# Designing a minibinder against a Natrinema cupin

The target is a cupin domain-containing protein from Natrinema, possibly just one domain of it.

Target sequence: MAPEHDGLAAEHFQLSGGTDLTPLLEGLHEDACQCPHWGYVIAGEITVQYSDGSREVDEAGDLLYWPPGHTLWVDDDAEFVLFSPHEDHTAVFDHVAAKTDE

Starting binder: MLTAERFRDIMEKVFRLMPEQYLDHPRYDDVELDIESGPNDPDDPDLHRMRMTVRFFDEDDDVIRVLVRDVYLRIDFDLGGFPYSYRLRRKRR

The predicted pose of the binder on its target:
Amino acid sequence: MAPEHDGLAAEHFQLSGGTDLTPLLEGLHEDACQCPHWGYVIAGEITVQYSDGSREVDEAGDLLYWPPGHTLWVDDDAEFVLFSPHEDHTAVFDHVAAKTDE
Amino acid sequence: MLTAERFRDIMEKVFRLMPEQYLDHPRYDDVELDIESGPNDPDDPDLHRMRMTVRFFDEDDDVIRVLVRDVYLRIDFDLGGFPYSYRLRRKRR
């Protein structure tokens, strides 16, 4: 039976320079986000690091795909939109929200 | 603030890159997206729930497939928001 996808999550991010999601992802597999993301960078630059150690920089105007096993930070203010499978996104979002409350 | 028009333009760009299982891949010449607000979850007021209907058209403008996807957003939408529709143009292969 093929997996069933029940919808998309979309989230608009406006991150202040100096934001690093890495500590908020601690506790997930490989201490990284396992939710795949498709998206678009509206403004600024995002540094993405993958669990294999590779990095990419996505900048304003880029279309992006972040496979499972990533974290990210921004040195300066950045704005972007991500689309993701809803269930996978909800799991990560709830984890990050719980970490923010610590 | 992200407006409905700008969000639609972003979706159009991103939608072309998403895996085929989200688009239910018939060979098509054109798509149309309609987005309408659904009931929001009263326990999560920052989450906006929308329903996206995707219509795929062949070269004769006949609808050959319809998909429905829920979209969950954590953004403020500008007034004049949903529902609205637009047609996503795809370059022919």

Every structure and effect described here comes from computational prediction, not measurement.

## 1. What do K13I, M18L and L73I do?

Binder Lys13, in the first helix, lies against target Tyr40 and Leu63. Loop residue Met18 meets target Leu8 and Trp38, and Leu73, in the third strand, meets target Ala10.

The mutant ranks worse than the starting design, which remains the incumbent. It has no reliable pose, so the cause is unclear, though branched replacements may fit poorly where flexible lysine and methionine lay.

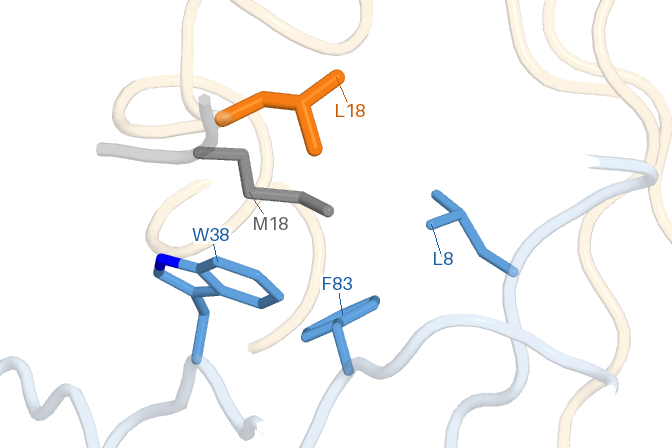
M18L overlaid on the earlier pose near target Leu8, Trp38 and Phe83, with the old side chain gray, the new one orange and target residues blue. Only one of the repeated predictions is pictured each time, with dashes for its possible hydrogen bonds; the discussion ignores those that don't recur across predictions.

## 2. How do L2A, M18F and Q21E fare?

All three are in binder loops. Leu2 touches target His12, Met18 contacts target Leu8 and Trp38, and Gln21 has no regular partner.

The calculation disfavors the mutant and cannot place it confidently. Alanine may be too short to reach the histidine, or phenylalanine too rigid to replace methionine.

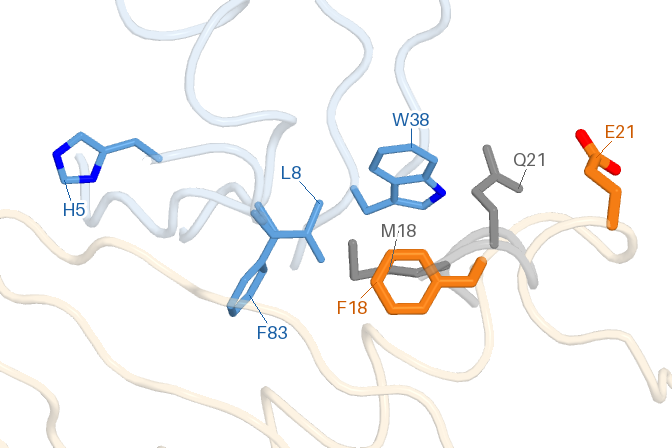
M18F and Q21E with target His5, Leu8, Trp38 and Phe83.

## 3. What about L2I, I10N and Y72N?

Binder Leu2 meets target His12, and helical Ile10 sits against target Tyr40, Ile42 and Val81. Tyr72, in the third strand, makes backbone hydrogen bonds to target Leu8 and Ala10 and leans on His86.

The combination is predicted to be deleterious, and the docking is uncertain. Polar asparagine plausibly suits neither the greasy patch at position 10 nor the role of an aromatic ring at 72.

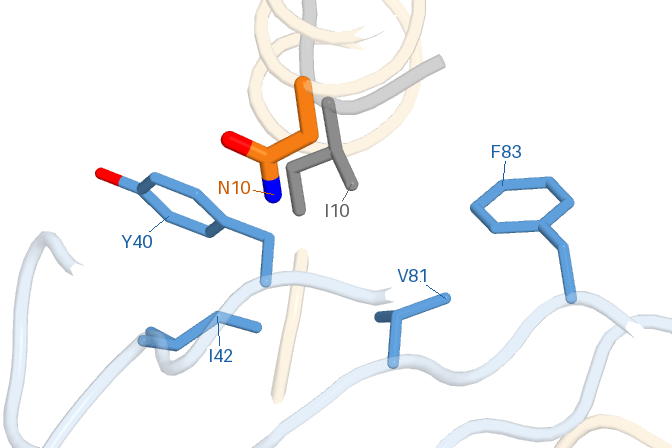
I10N overlaid on the earlier pose, with target Tyr40, Ile42, Val81 and Phe83.

## 4. What happens with only K13I and M18L?

Binder Lys13 contacts target Tyr40 and Leu63, while Met18 contacts target Leu8 and Trp38.

Predicted affinity falls, and no dependable pose emerges. The pair is thus unfavorable even without L73I, although either mutation could be responsible.

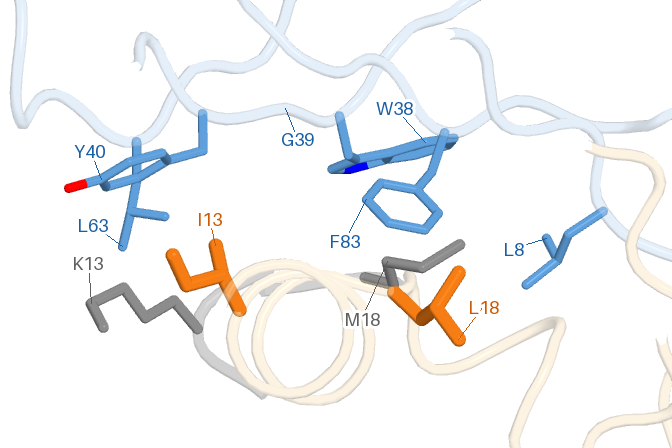
K13I and M18L overlaid on the earlier pose, with target Leu8, Trp38, Tyr40, Leu63 and Phe83.

## 5. How does L2F combine with Y72Q?

Binder Leu2 rests on target His12. Tyr72 pairs with the target's backbone and touches its His86.

This mutant ranks worse, with no trustworthy placement. Glutamine can make the same backbone bonds as tyrosine, so the lost ring is one suspect and the bulkier residue 2 another.

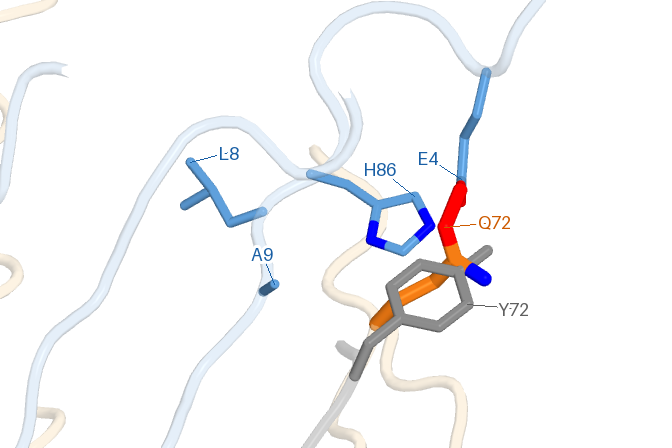
Y72Q with target Glu4, Leu8, Ala9 and His86.

## 6. What follows from V68N and R69V?

In the binder's third strand, Val68 has no lasting target contact and Arg69 grazes target Gly7.

The pair is predicted to be beneficial and becomes the incumbent. Asn68 brushes target Glu4 and His5, while Val69 settles against His5, Gly7 and Leu8. Valine favors strands and offers leucine a nonpolar partner, which may explain the gain, though neither mutation is tested alone.

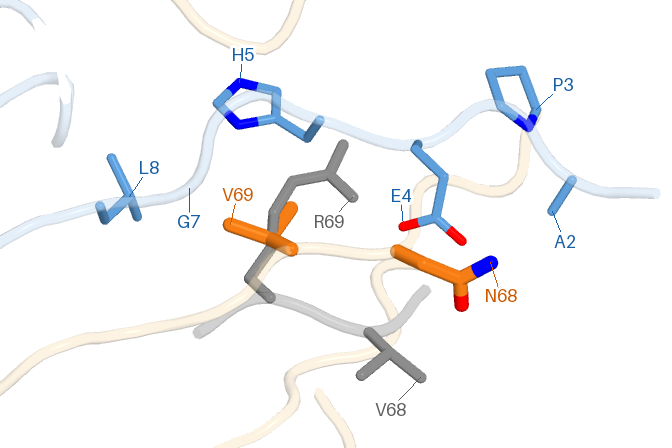
R69V and V68N with target Glu4, His5, Gly7 and Leu8.

## 7. What do L23Q, V66Y and N68V bring?

Binder Leu23, in a loop, skims target His5. In the third strand, Val66 has no steady partner and Asn68 lightly touches target Glu4 and His5.

Predicted affinity falls sharply, and the pose becomes unreliable. These slight contacts do not explain the loss, especially as the starting design docks with Val68.

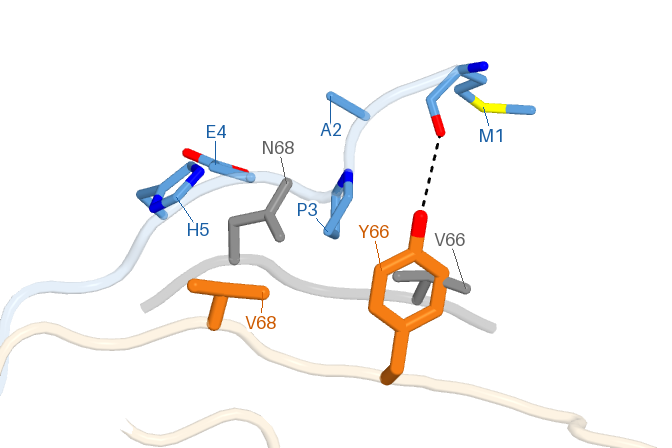
N68V and V66Y with target Pro3, Glu4 and His5.

## 8. How do D43R and D70Y perform?

Binder Asp43 is in a loop without steady target contact. Asp70, in the third strand, hydrogen-bonds through its backbone to target Leu8.

The calculation favors this mutant, which becomes the incumbent. Tyr70 makes backbone bonds to target Leu8 and Ala10 and rests on His86, as binder Tyr72 did before. Tyr72 moves along, bonding to target Ala10 and His12 and touching Glu11, while binder Ile10 loses target Val81. The longer strand pairing is a likely benefit, but Arg43, though still without a partner, could contribute through its charge.

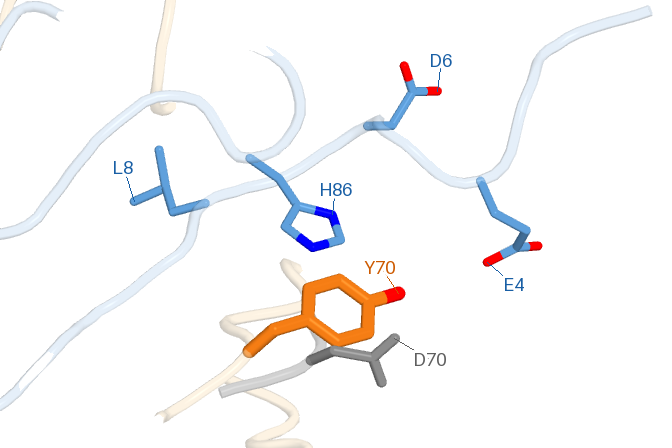
D70Y, with the old binder overlaid on the new pose, near target Glu4, Asp6, Leu8 and His86.

## 9. What is the effect of V69R and Y70D?

Both restore starting residues. Binder Val69 contacts target Leu8, and Tyr70 pairs with target Leu8 and Ala10 while touching His86.

The reversion is predicted to be strongly damaging, and the binder shifts. Arg69 only grazes target Gly7, Asp70 keeps just the Leu8 bond, and binder Tyr72 slides back to target Leu8 and His86. Binder Leu67 and Asn68 both lose target Leu8. Valine and tyrosine together appear to hold the strand in its favored alignment.

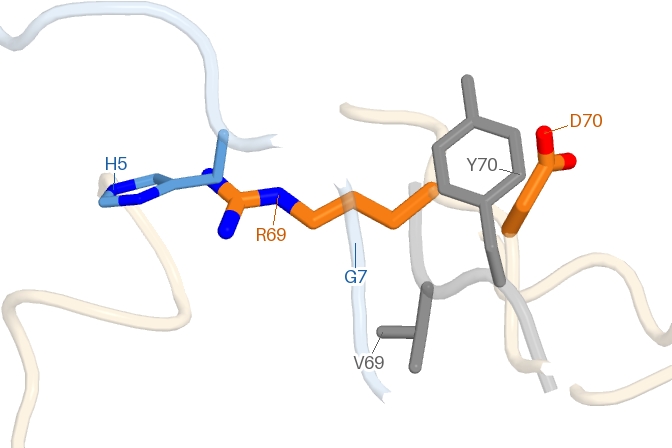
Y70D and V69R, with the old binder overlaid on the new pose, near target His5 and Gly7.

## 10. What comes of F7V, V14L and Y72W?

In the binder's first helix, Phe7 touches target Phe83, and Val14 nestles against Trp38, Gly39 and Phe83. Binder Tyr72 pairs with target Ala10 and His12 and contacts Glu11 and His89.

The mutant ranks far worse and cannot be docked with confidence. Shrinking residue 7 may leave a gap, while enlarging 14 or 72 may crowd the interface.

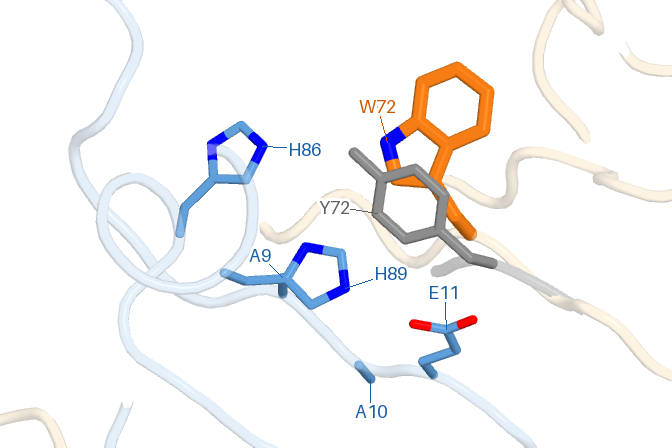
Y72W overlaid on the earlier pose, with target Ala10, Glu11, His86 and His89.

## 11. How do L17W and I75S turn out?

Binder Leu17, in the first helix, touches target Trp38, and loop residue Ile75 touches target His12.

The calculation disfavors them. Trp17 reaches target Trp38, Leu63, Leu64 and Tyr65, but Ser75 loses its contact. Despite gains elsewhere, binder Val14 and Pro19 lose target Trp38, and binder Tyr22 loses target Pro85. The large ring may win its contacts at its neighbors' expense.

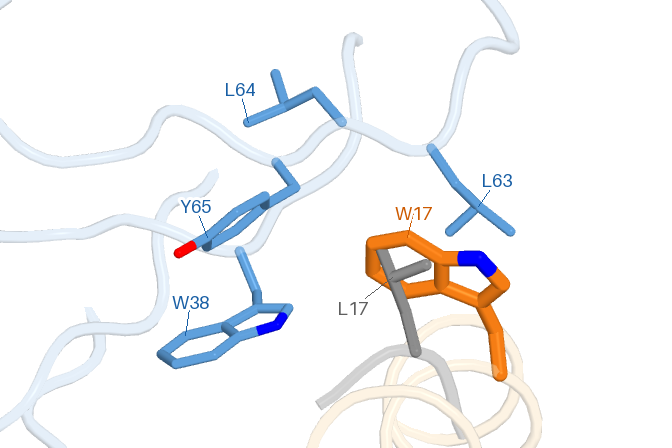
L17W with target Trp38, Leu63, Leu64 and Tyr65.

## 12. What about V14M with Y72R?

Binder Val14 fits against target Trp38, Gly39 and Phe83. Tyr72 lies along the target strand, touching its Glu11 and His89.

Predicted affinity drops steeply, leaving no credible pose. Both larger replacements for Val14 occur in disfavored mutants, suggesting a tight site, but each comes with a change to Tyr72.

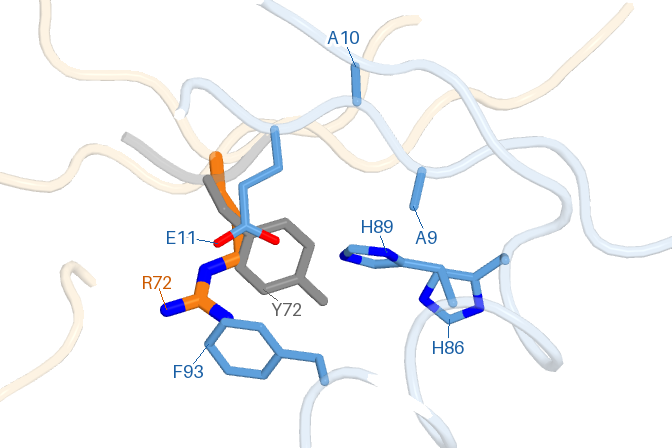
Y72R with target Ala10, Glu11, His86, His89 and Phe93.

## 13. What do F15V and L47F change?

Binder Phe15, in the first helix, contacts target Leu8 and Phe83. Leu47, in the second strand, contacts target Phe93.

The mutant is predicted to be deleterious. Neither new side chain holds a target contact, although binder Ile10 regains target Val81. Valine is a poor helix former, and the ring at 47 may not fit where leucine did; either could matter.

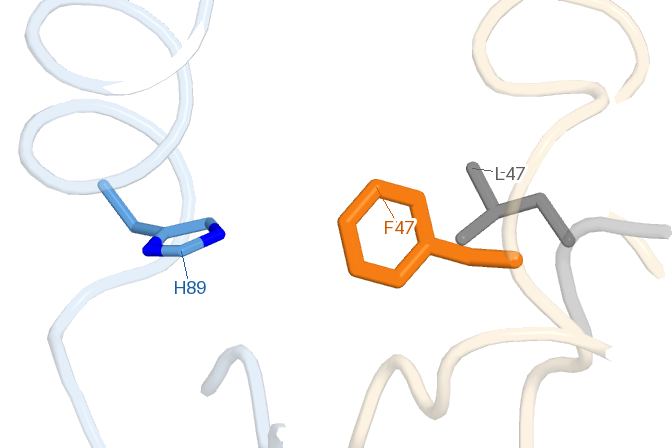
L47F, with the old binder overlaid on the new pose, near target His89.

## 14. How do F15L, L23F and N68T fare?

Binder Phe15 lies on target Leu8 and Phe83. Target Leu8 is also grazed by binder Leu23 and hydrogen-bonded to the backbone of binder Asn68.

Predicted affinity rises greatly, making this the incumbent. Leu15 only brushes target Leu8, Phe23 has no steady partner, and Thr68 keeps the backbone bond. Elsewhere, binder Phe7 gains target Ala10, and binder Arg43 forms a salt bridge with target Asp94.

The mutated residues' own contacts do not explain the gain. Leucine suits helices and threonine suits strands, so the binder may sit better overall.

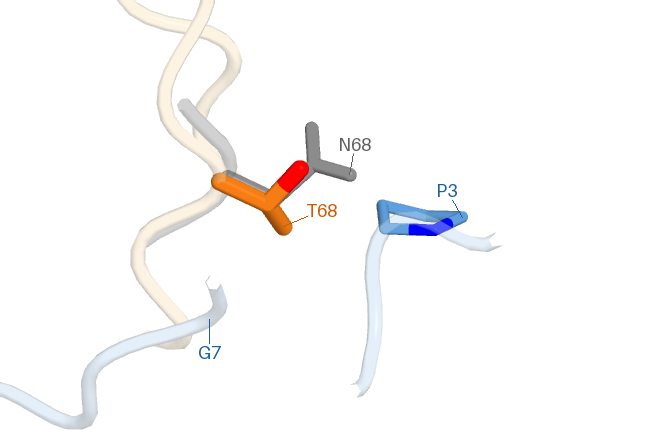
N68T with target Pro3 and Gly7.

## 15. What happens with M11T, D44R and L67P?

Binder Met11, in the first helix, touches target Phe83. Loop residue Asp44 skims target Phe93, and Leu67, in the third strand, contacts target Leu8.

The mutant ranks far worse, and its pose moves. Thr11 keeps its contact, Arg44 grazes target His86 and Thr90, and Pro67 loses touch. Binder Tyr72 slips back to target Leu8, and the Arg43 salt bridge breaks. Proline, lacking a backbone hydrogen-bond donor, may distort the strand.

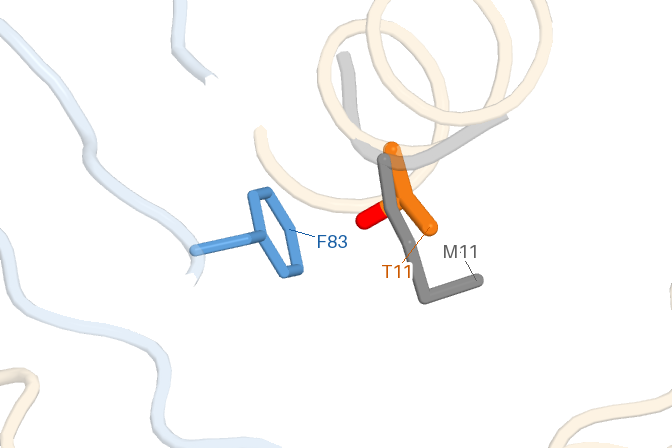
M11T with target Phe83.

## 16. What do D44R and R89K do?

Both lie in binder loops, where Asp44 lightly touches target Phe93 and Arg89 has no regular partner.

The pair is predicted to be damaging. Arg44 forms a salt bridge with target Glu11 and rests on Phe93, while Lys89 makes no steady contact. Alongside a few gains, binder Phe7, Asp41 and Arg43 lose target Ala10, Phe93 and Ala97, respectively. Those losses may outweigh the new bridge.

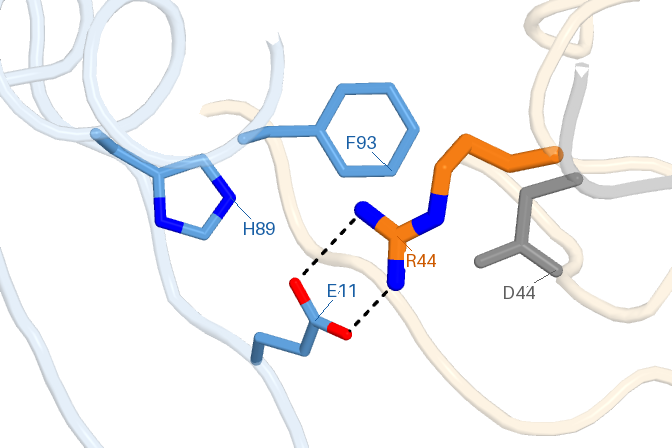
D44R with target Glu11, His89 and Phe93.

## 17. How does G38L combine with D44R?

Binder Gly38 sits in a loop without steady target contact, and Asp44 skims target Phe93.

The mutant is predicted to be neutral, so the incumbent stays. Leu38 finds no partner, and Arg44 again meets target Glu11 and Phe93. Binder Lys13, Val69 and Tyr72 also gain contacts, yet an attractive charge pair and extra packing do not guarantee a better ranking.

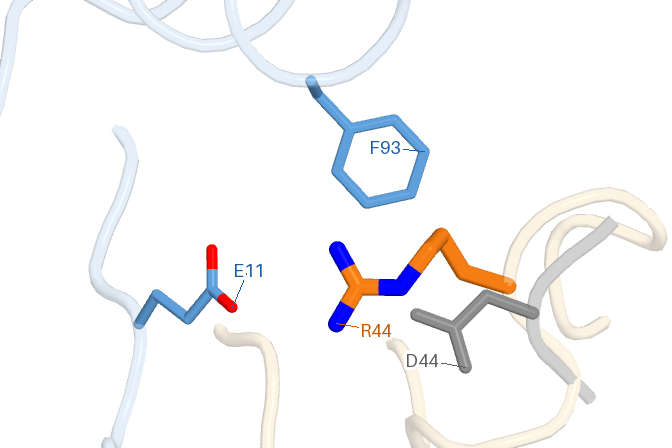
D44R with target Glu11 and Phe93.

## What does this target want from a binder?

The best design is mutant 14, carrying F15L, L23F, D43R, N68T, R69V and D70Y. It ranks far better than the start and has a confidently predicted interface.

Final binder: MLTAERFRDIMEKVLRLMPEQYFDHPRYDDVELDIESGPNDPRDPDLHRMRMTVRFFDEDDDVIRVLTVYVYLRIDFDLGGFPYSYRLRRKRR

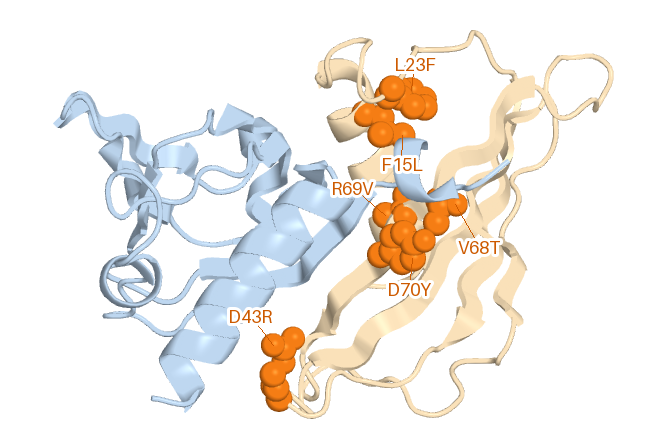
The final complex, with the target pale blue, the binder pale orange and side chains that differ from the start as orange spheres.

The predictions favor a binder strand whose residues 68, 70 and 72 pair with the backbone of target Leu8, Ala10 and His12. They favor nonpolar side chains at 67 and 69 against target Leu8, and tyrosines at 70 and 72 beside target His86 and His89.

The favored designs also keep a snug hydrophobic face. Binder Phe7, Ile10, Met11 and Val14 cover the patch formed by target Trp38, Tyr40, Val81 and Phe83, while binder Met18, Pro19 and Tyr22 gather around target Trp38. On the target's helix, binder Leu47 meets Phe93, and a positive side chain at binder position 43 complements Asp94.

The calculation disfavors mutants with charged residues at 69 and 70, proline in the strand, a polar residue at 10, extra bulk at 14 or 17, or replacements for binder Leu2, Met18 or Tyr72. Because every mutant combines mutations, these preferences for individual positions remain inferences.